Side-chain chemistry of a minibinder against Staphylococcus aureus ribonuclease P protein

The protein component of Staphylococcus aureus ribonuclease P posed a mixed chemical problem. The site combined aromatic and aliphatic side chains on a helix and a sheet with loops rich in lysine and arginine, so a binder had to meet greasy, polar and positively charged surfaces at once. Nothing was tested in an assay: all structures and effects on binding were a model's predictions.

Target sequence: MLLEKAYRIKKNADFQRIYKKGHSVANRQFVVYTCNNKEIDHFRLGISVSKKLGNAVLRNKIKRAIRENFKVHKSHILAKDIIVIARQPAKDMTTLQIQNSLEHVLKIAKVFNKKSK

Starting binder sequence: DVERALYDGALIAITFVRHANAFADAFDRENAIEASEETRRYSEELNAYFDATEAKVRAATSLDELIDLYNDFEREMMDAPDSDEYSDEFFNQ

Predicted structure:
Amino acid sequence: MLLEKAYRIKKNADFQRIYKKGHSVANRQFVVYTCNNKEIDHFRLGISVSKKLGNAVLRNKIKRAIRENFKVHKSHILAKDIIVIARQPAKDMTTLQIQNSLEHVLKIAKVFNKKSK
Amino acid sequence: DVERALYDGALIAITFVRHANAFADAFDRENAIEASEETRRYSEELNAYFDATEAKVRAATSLDELIDLYNDFEREMMDAPDSDEYSDEFFNQ
């Protein structure tokens, strides 16, 4: 029933490749995995926000903030596989604080095009 | 074999999120960040969940059981409830 989404990391083989061959970075609120992928011409995104972090309203706030950040920066994000994992301290952030933390950790992850288009 | 692929895939997914949790804890230690009690409890709850889920996967005796375990794991850890927000329509606007 669900169709494969062009921007979504879903397959277990992808998680294995990203874990074994990818790169991981963090800040206080997020962990980010990145992995090169020769078969794509734009980024693919995976999001993990555990139910143990909080209720559905909180989790959807964080997930939406992550998706909106990638949408806003779509043309400036390299064609890589990227998984964003919320850490416990993300629970207490406003949407603006989430955006700032994401931009910080994604810069550390080197996923932005240095010559902005 | 579909059953073996799902078994291996479930263990891979659990290993991935376990590594992410451990990496987060190591980041705090390497940067001299003293984790709050709430953060420590959260990490411990995740590890306990990973251990319990892995045990259930390894004890599973049918494809249907593995499917249920993986779906439960995905709901708990990974998937966004609004799959339409991953659509080409969302990102191409």

The 93-residue binder laid helix 1 across target Y19, Y33 and the neighboring strands, helix 2 against target K52 and Q88, and the end of helix 3 beside target S48 to K52. Each mutant was made from, and compared with, the best design so far, called the baseline. All substitutions were in the binder.

The first mutant combined D28E and D88F. Binder D28, in helix 1, formed a salt bridge with target R87, while D88, in helix 4, had no lasting contact with the target. The result was a large predicted loss. The complex could not be modelled reliably, so no contacts explained it. The longer acid may have fitted poorly, or the phenylalanine may have disturbed the binder, but neither was tried alone.

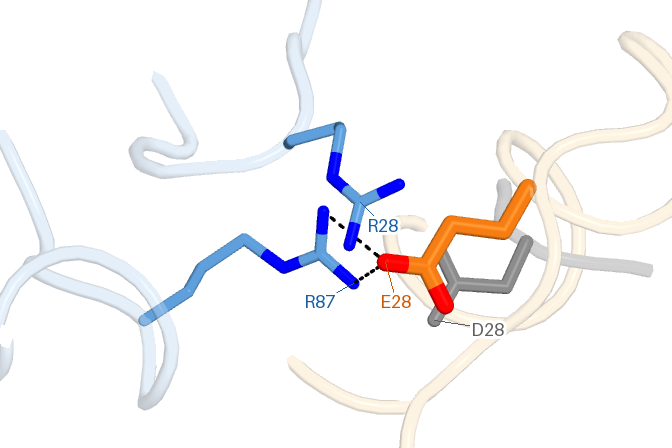
Binder D28E near target R28 and R87, with the old side chain gray, the new one orange and target residues blue. Here and below, any dashes link polar atoms that lie close in one sampled model; some don't hold up in repeat predictions, and the text doesn't count them.

Y42T replaced a helix 2 tyrosine that lay against target K52, L53 and Q88. Predicted affinity fell. Threonine reached only Q88, and the binder shifted, with its F27 leaving target R28. The ring probably spanned a gap between target segments that a short, branched side chain could not.

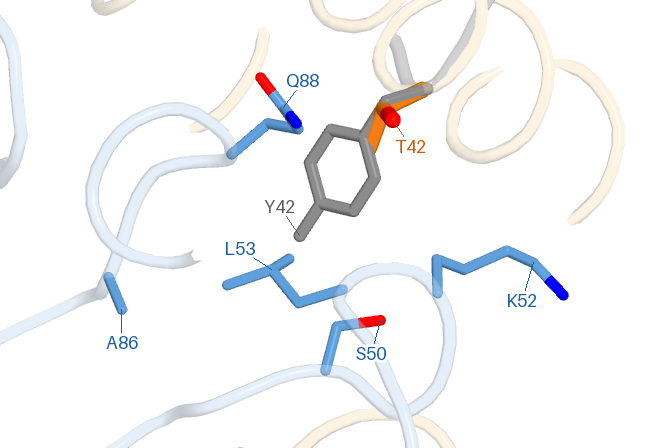
Binder Y42T with target S50, K52, L53, A86 and Q88.

In helix 3, M77F changed a methionine that rested on target S50 and hydrogen-bonded through its backbone to target S48. This gave a predicted loss. Phenylalanine kept those contacts and added a backbone bond to target V49, but the binder moved and its H19 lost hold of target Y33. The rigid ring may have been accommodated at the expense of helix 1.

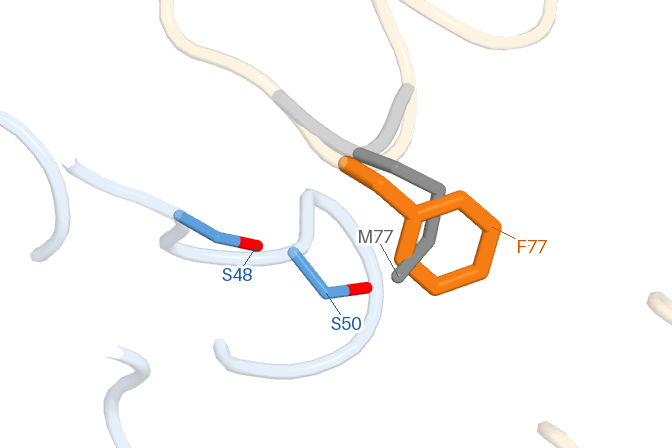
Binder M77F beside target S48 and S50.

F27R put arginine in place of the helix 1 phenylalanine covering target A26, N27 and R28. Predicted affinity dropped sharply. Arginine only grazed A26, and binder T15 and H19 lost their contacts with target Y19 and Y33, respectively. The likely costs were the removal of a flat packing surface and the arrival of positive charge near target arginines.

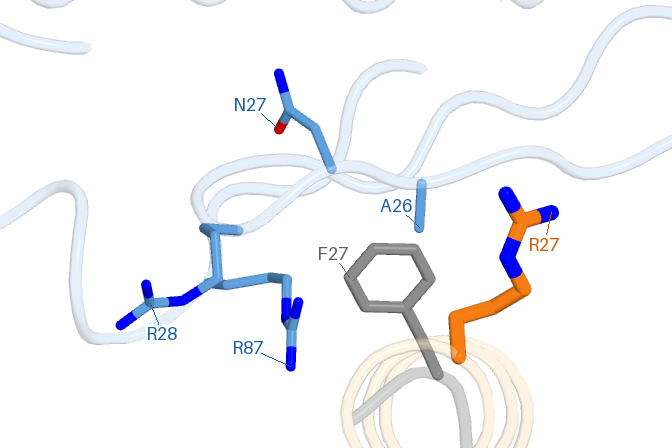
Binder F27R with target A26, N27, R28 and R87.

D79G removed the side chain of an aspartate in the loop after helix 3, whose backbone hydrogen-bonded to target K63. It brought a predicted gain and entered the baseline. Glycine made only faint contact with K63, so the contacts did not account for the improvement. One possibility was that it allowed a backbone turn that was strained with aspartate.

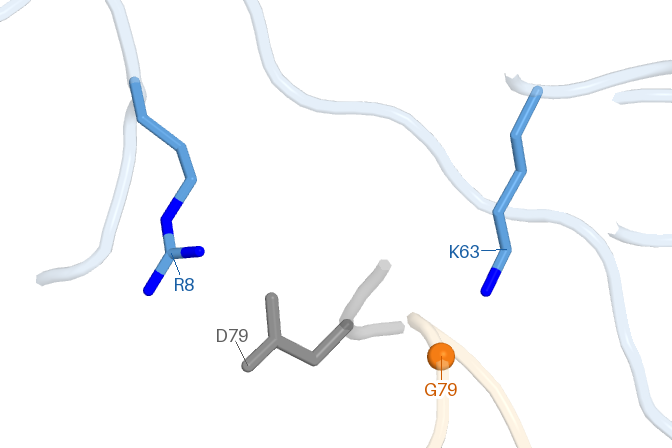
Binder D79G near target R8 and K63.

E76K reversed the charge of a helix 3 glutamate that formed a salt bridge with target K52 and lay against target K51, bonding to it backbone to backbone. A large predicted loss followed. Lysine retained the backbone bond and added one to target S50, but the salt bridge was gone. Repulsion from the target's adjacent lysines probably compounded that loss.

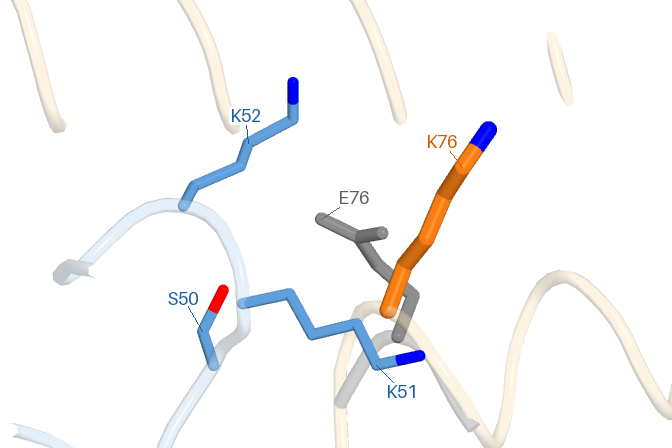
Binder E76K beside target S50, K51 and K52.

A20L and F23Y were made together in helix 1, where A20 sat against target Y33 with a backbone hydrogen bond and F23 lay along target S24, V25 and A26. Predicted affinity fell steeply, and the model found no dependable placement for the binder. Leucine may have been too bulky for the close approach to Y33, although the tyrosine's added hydroxyl could also have been responsible.

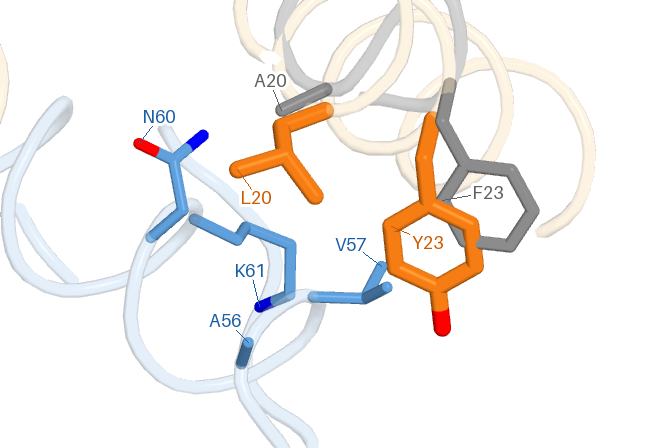
Binder A20L and F23Y, with the old binder laid onto the new pose, near target A56, V57, N60 and K61.

M77S shortened the methionine that, in this baseline, touched target S50 and made backbone bonds to target S48 and V49. The predicted loss was large. The binder settled differently, with serine hydrogen-bonding to target R8 and I9 instead. Taken with M77F, this suggested that methionine's flexible, nonpolar length helped seat helix 3 in a way that neither a ring nor a small polar group reproduced.

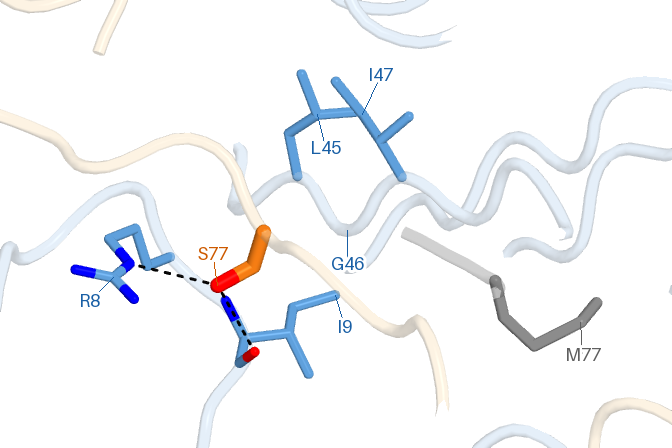
Binder M77S, with the old binder laid onto the new pose, near target R8, I9 and I47.

A80E added an acid at a loop position that only brushed target K63. Predicted affinity was essentially unchanged, and alanine stayed. Glutamate was similarly peripheral. Binder D82 gained a salt bridge to target R67 while binder E38 lost one to target K91, changes that may have offset each other.

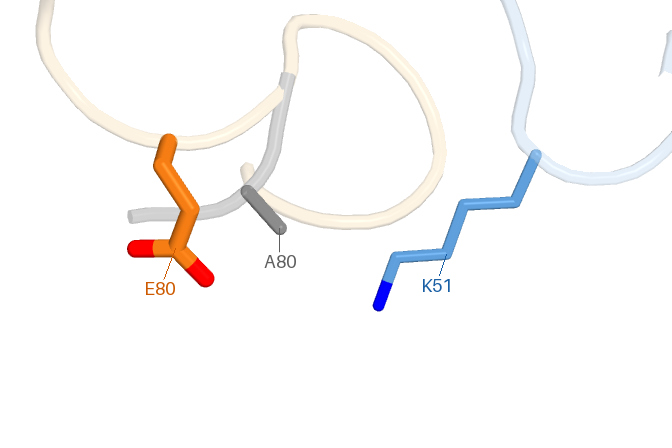
Binder A80E near target K51.

The next mutant paired Y70F with S83D. Binder Y70, in helix 3, hydrogen-bonded to target N12, and loop residue S83 had no regular partner. There was no clear predicted gain or loss, and neither substitution was kept. Phenylalanine lay against target R8 and N12, and aspartate formed a salt bridge with target R64. Such a pairing on a loop may have been worth little in competition with water.

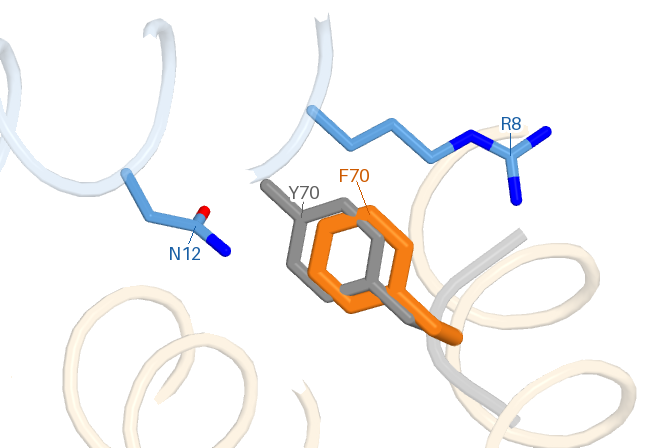
Binder Y70F with target R8 and N12.

Y70F was then made alone, again removing the hydroxyl from the tyrosine bonded to target N12. Predicted affinity held level, leaving the baseline as it was. The ring rested on N12 without the hydrogen bond, which implied that the hydroxyl contributed little.

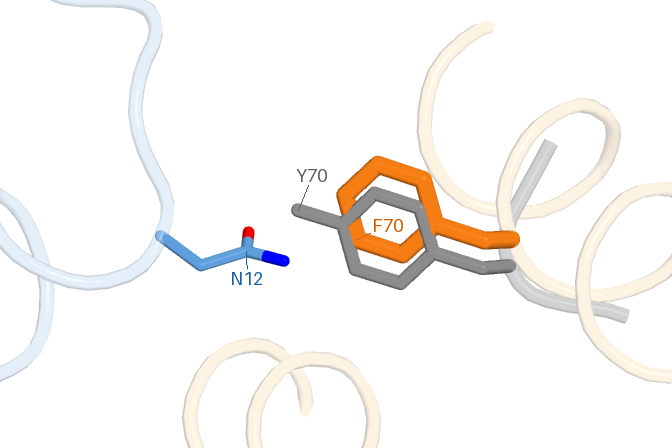
Binder Y70F beside target N12.

G9A added a methyl group to a helix 1 glycine in slight contact with target N12. The prediction hardly moved, and glycine was retained. Alanine met N12 more fully, but binder Y70 lost its hydrogen bond to the same residue. The position apparently had room for a methyl without benefiting from it.

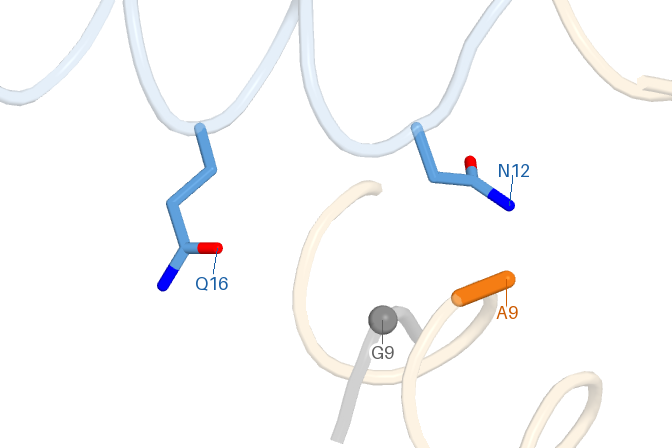
Binder G9A near target N12 and Q16.

V17F enlarged a helix 1 valine that made no consistent contact with the target. Predicted affinity rose, and the substitution joined D79G in the baseline. Phenylalanine reached target F15, S48 and I85, and the binder shifted so that its I12 also met F15. The ring probably filled a largely hydrophobic space beyond valine's reach.

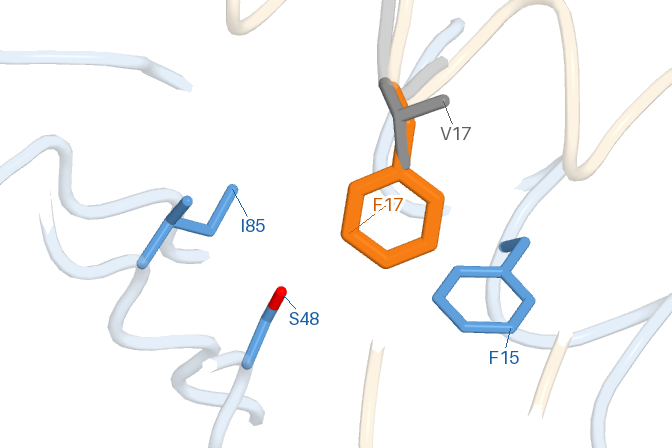
Binder V17F with target F15, S48 and I85.

F23V and E85T came together, changing the helix 1 ring that lay along target S24 to A26 and a loop glutamate that skimmed target I47. The pair was neutral for predicted affinity and was not carried forward. Valine touched target V31, while threonine lay against target Y7 and hydrogen-bonded to it. Binder position 23 seemed to tolerate a smaller hydrophobic group, though the threonine could have masked a cost.

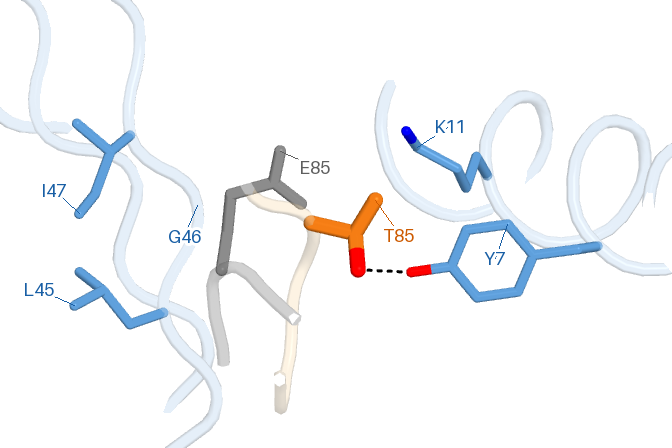
Binder E85T near target Y7, K11 and I47.

E74M was combined with D84E. Binder E74, in helix 3, formed salt bridges with target R8 and K11, whereas loop residue D84 had no stable contact. The outcome was a predicted gain, and both passed into the baseline. In a shifted pose, methionine lay on target F15, E84 formed a salt bridge with target K10, and binder F17 drew away from target I85. Better burial of F15 and the longer acid's reach were both plausible causes, and could not be separated.

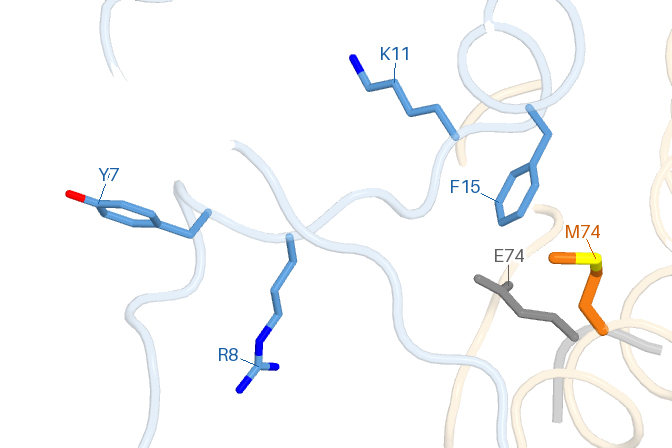
Binder E74M with target Y7, R8, K11 and F15.

G79Y placed a large ring at the loop glycine, whose backbone by then bonded to target V49 and K63. Predicted affinity fell. Tyrosine touched target V49, R59, N60 and K63 and hydrogen-bonded to N60, yet binder M77 lost its backbone bond to target S50 and binder E76 its packing against target K52. Since glycine outranked both aspartate and tyrosine, backbone freedom here probably mattered more than side-chain contact.

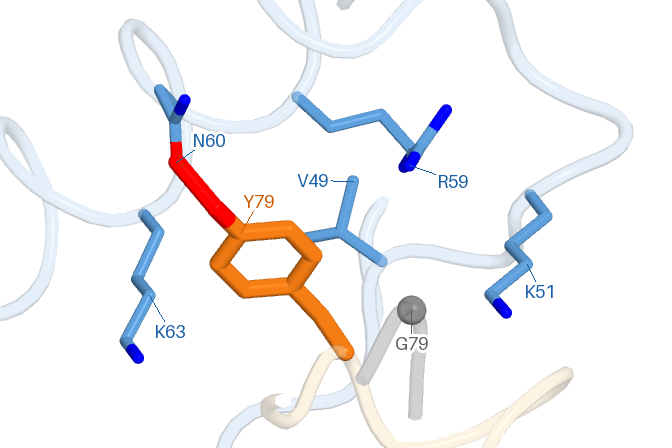
Binder G79Y among target V49, K51, R59, N60 and K63.

E89T shortened a helix 4 glutamate that touched target K11 and N12 and hydrogen-bonded to the N12 backbone. Predicted affinity stayed about the same, and the baseline stood. Threonine kept only the K11 contact, while binder E38 engaged target Q88 and K91. The bond to N12 appeared dispensable.

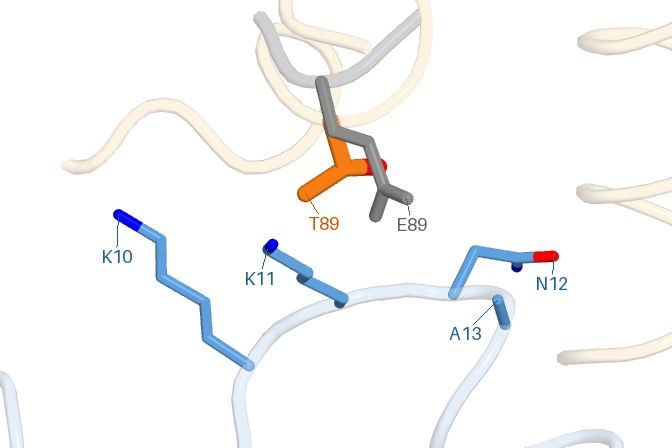
Binder E89T near target K10, K11, N12 and A13.

T39N and E89P altered a helix 2 threonine hydrogen-bonded to target Q88 and that same glutamate beside target K11 and N12. No appreciable predicted change resulted, and neither was adopted. Asparagine leaned on Q88 without the hydrogen bond, proline had no persistent target contact, and binder E38 again engaged target Q88 and K91. Both positions seemed to lie at a forgiving edge of the interface.

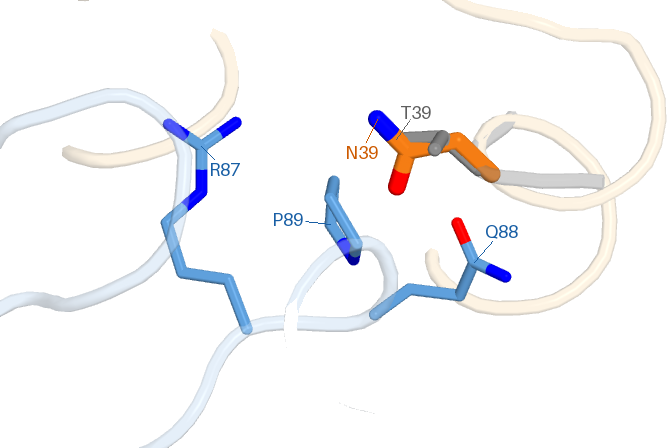
Binder T39N near target R87, Q88 and P89.

The best design overall carried V17F, E74M, D79G and D84E. It showed a large predicted gain over the start, and its interface was modelled with confidence.

Final binder sequence: DVERALYDGALIAITFFRHANAFADAFDRENAIEASEETRRYSEELNAYFDATEAKVRAATSLDELIDLYNDFMREMMGAPDSEEYSDEFFNQ

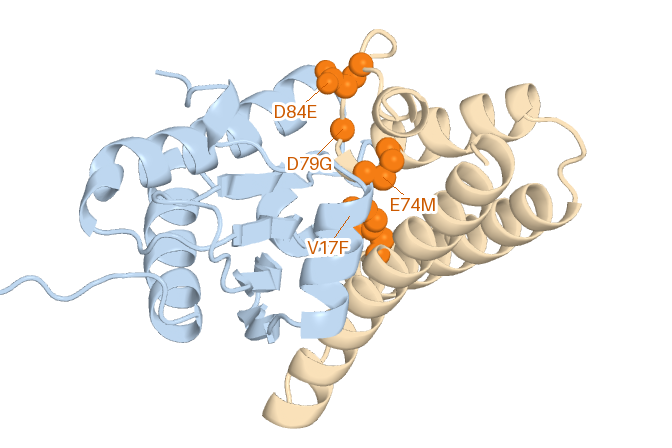
The whole final complex, with the target pale blue, the binder pale orange and side chains that differ from the start as orange spheres.

The predictions favored a binder that covered the target's nonpolar surface with large hydrophobic side chains. Binder F16, F17, M74 and M78 gathered around target F15, with H19 and A20 against target Y33, although of these only F17 was supported by a single substitution. Aromatic rings were also preferred at binder 27, over target A26 to R28, and at binder 42, between target K52 and Q88. Along target S48 to K52, the favored arrangement was backbone hydrogen bonding supported by glutamate at binder 76, methionine at 77 and glycine at 79. Glutamate at binder 84, facing target K10, shared its predicted gain with M74.

The predictions argued against positive charge at binder 27 or 76, a small polar residue at 42 or 77, and a ring at 77 or 79. The pairs D28E with D88F and A20L with F23Y were also strongly disfavored, making D28 opposite target R87 and a small residue at binder 20 the cautious choices. Binder positions 9, 39, 70, 80, 83 and 89 tolerated the substitutions tried, and extra contacts at the rim did not reliably raise predicted affinity.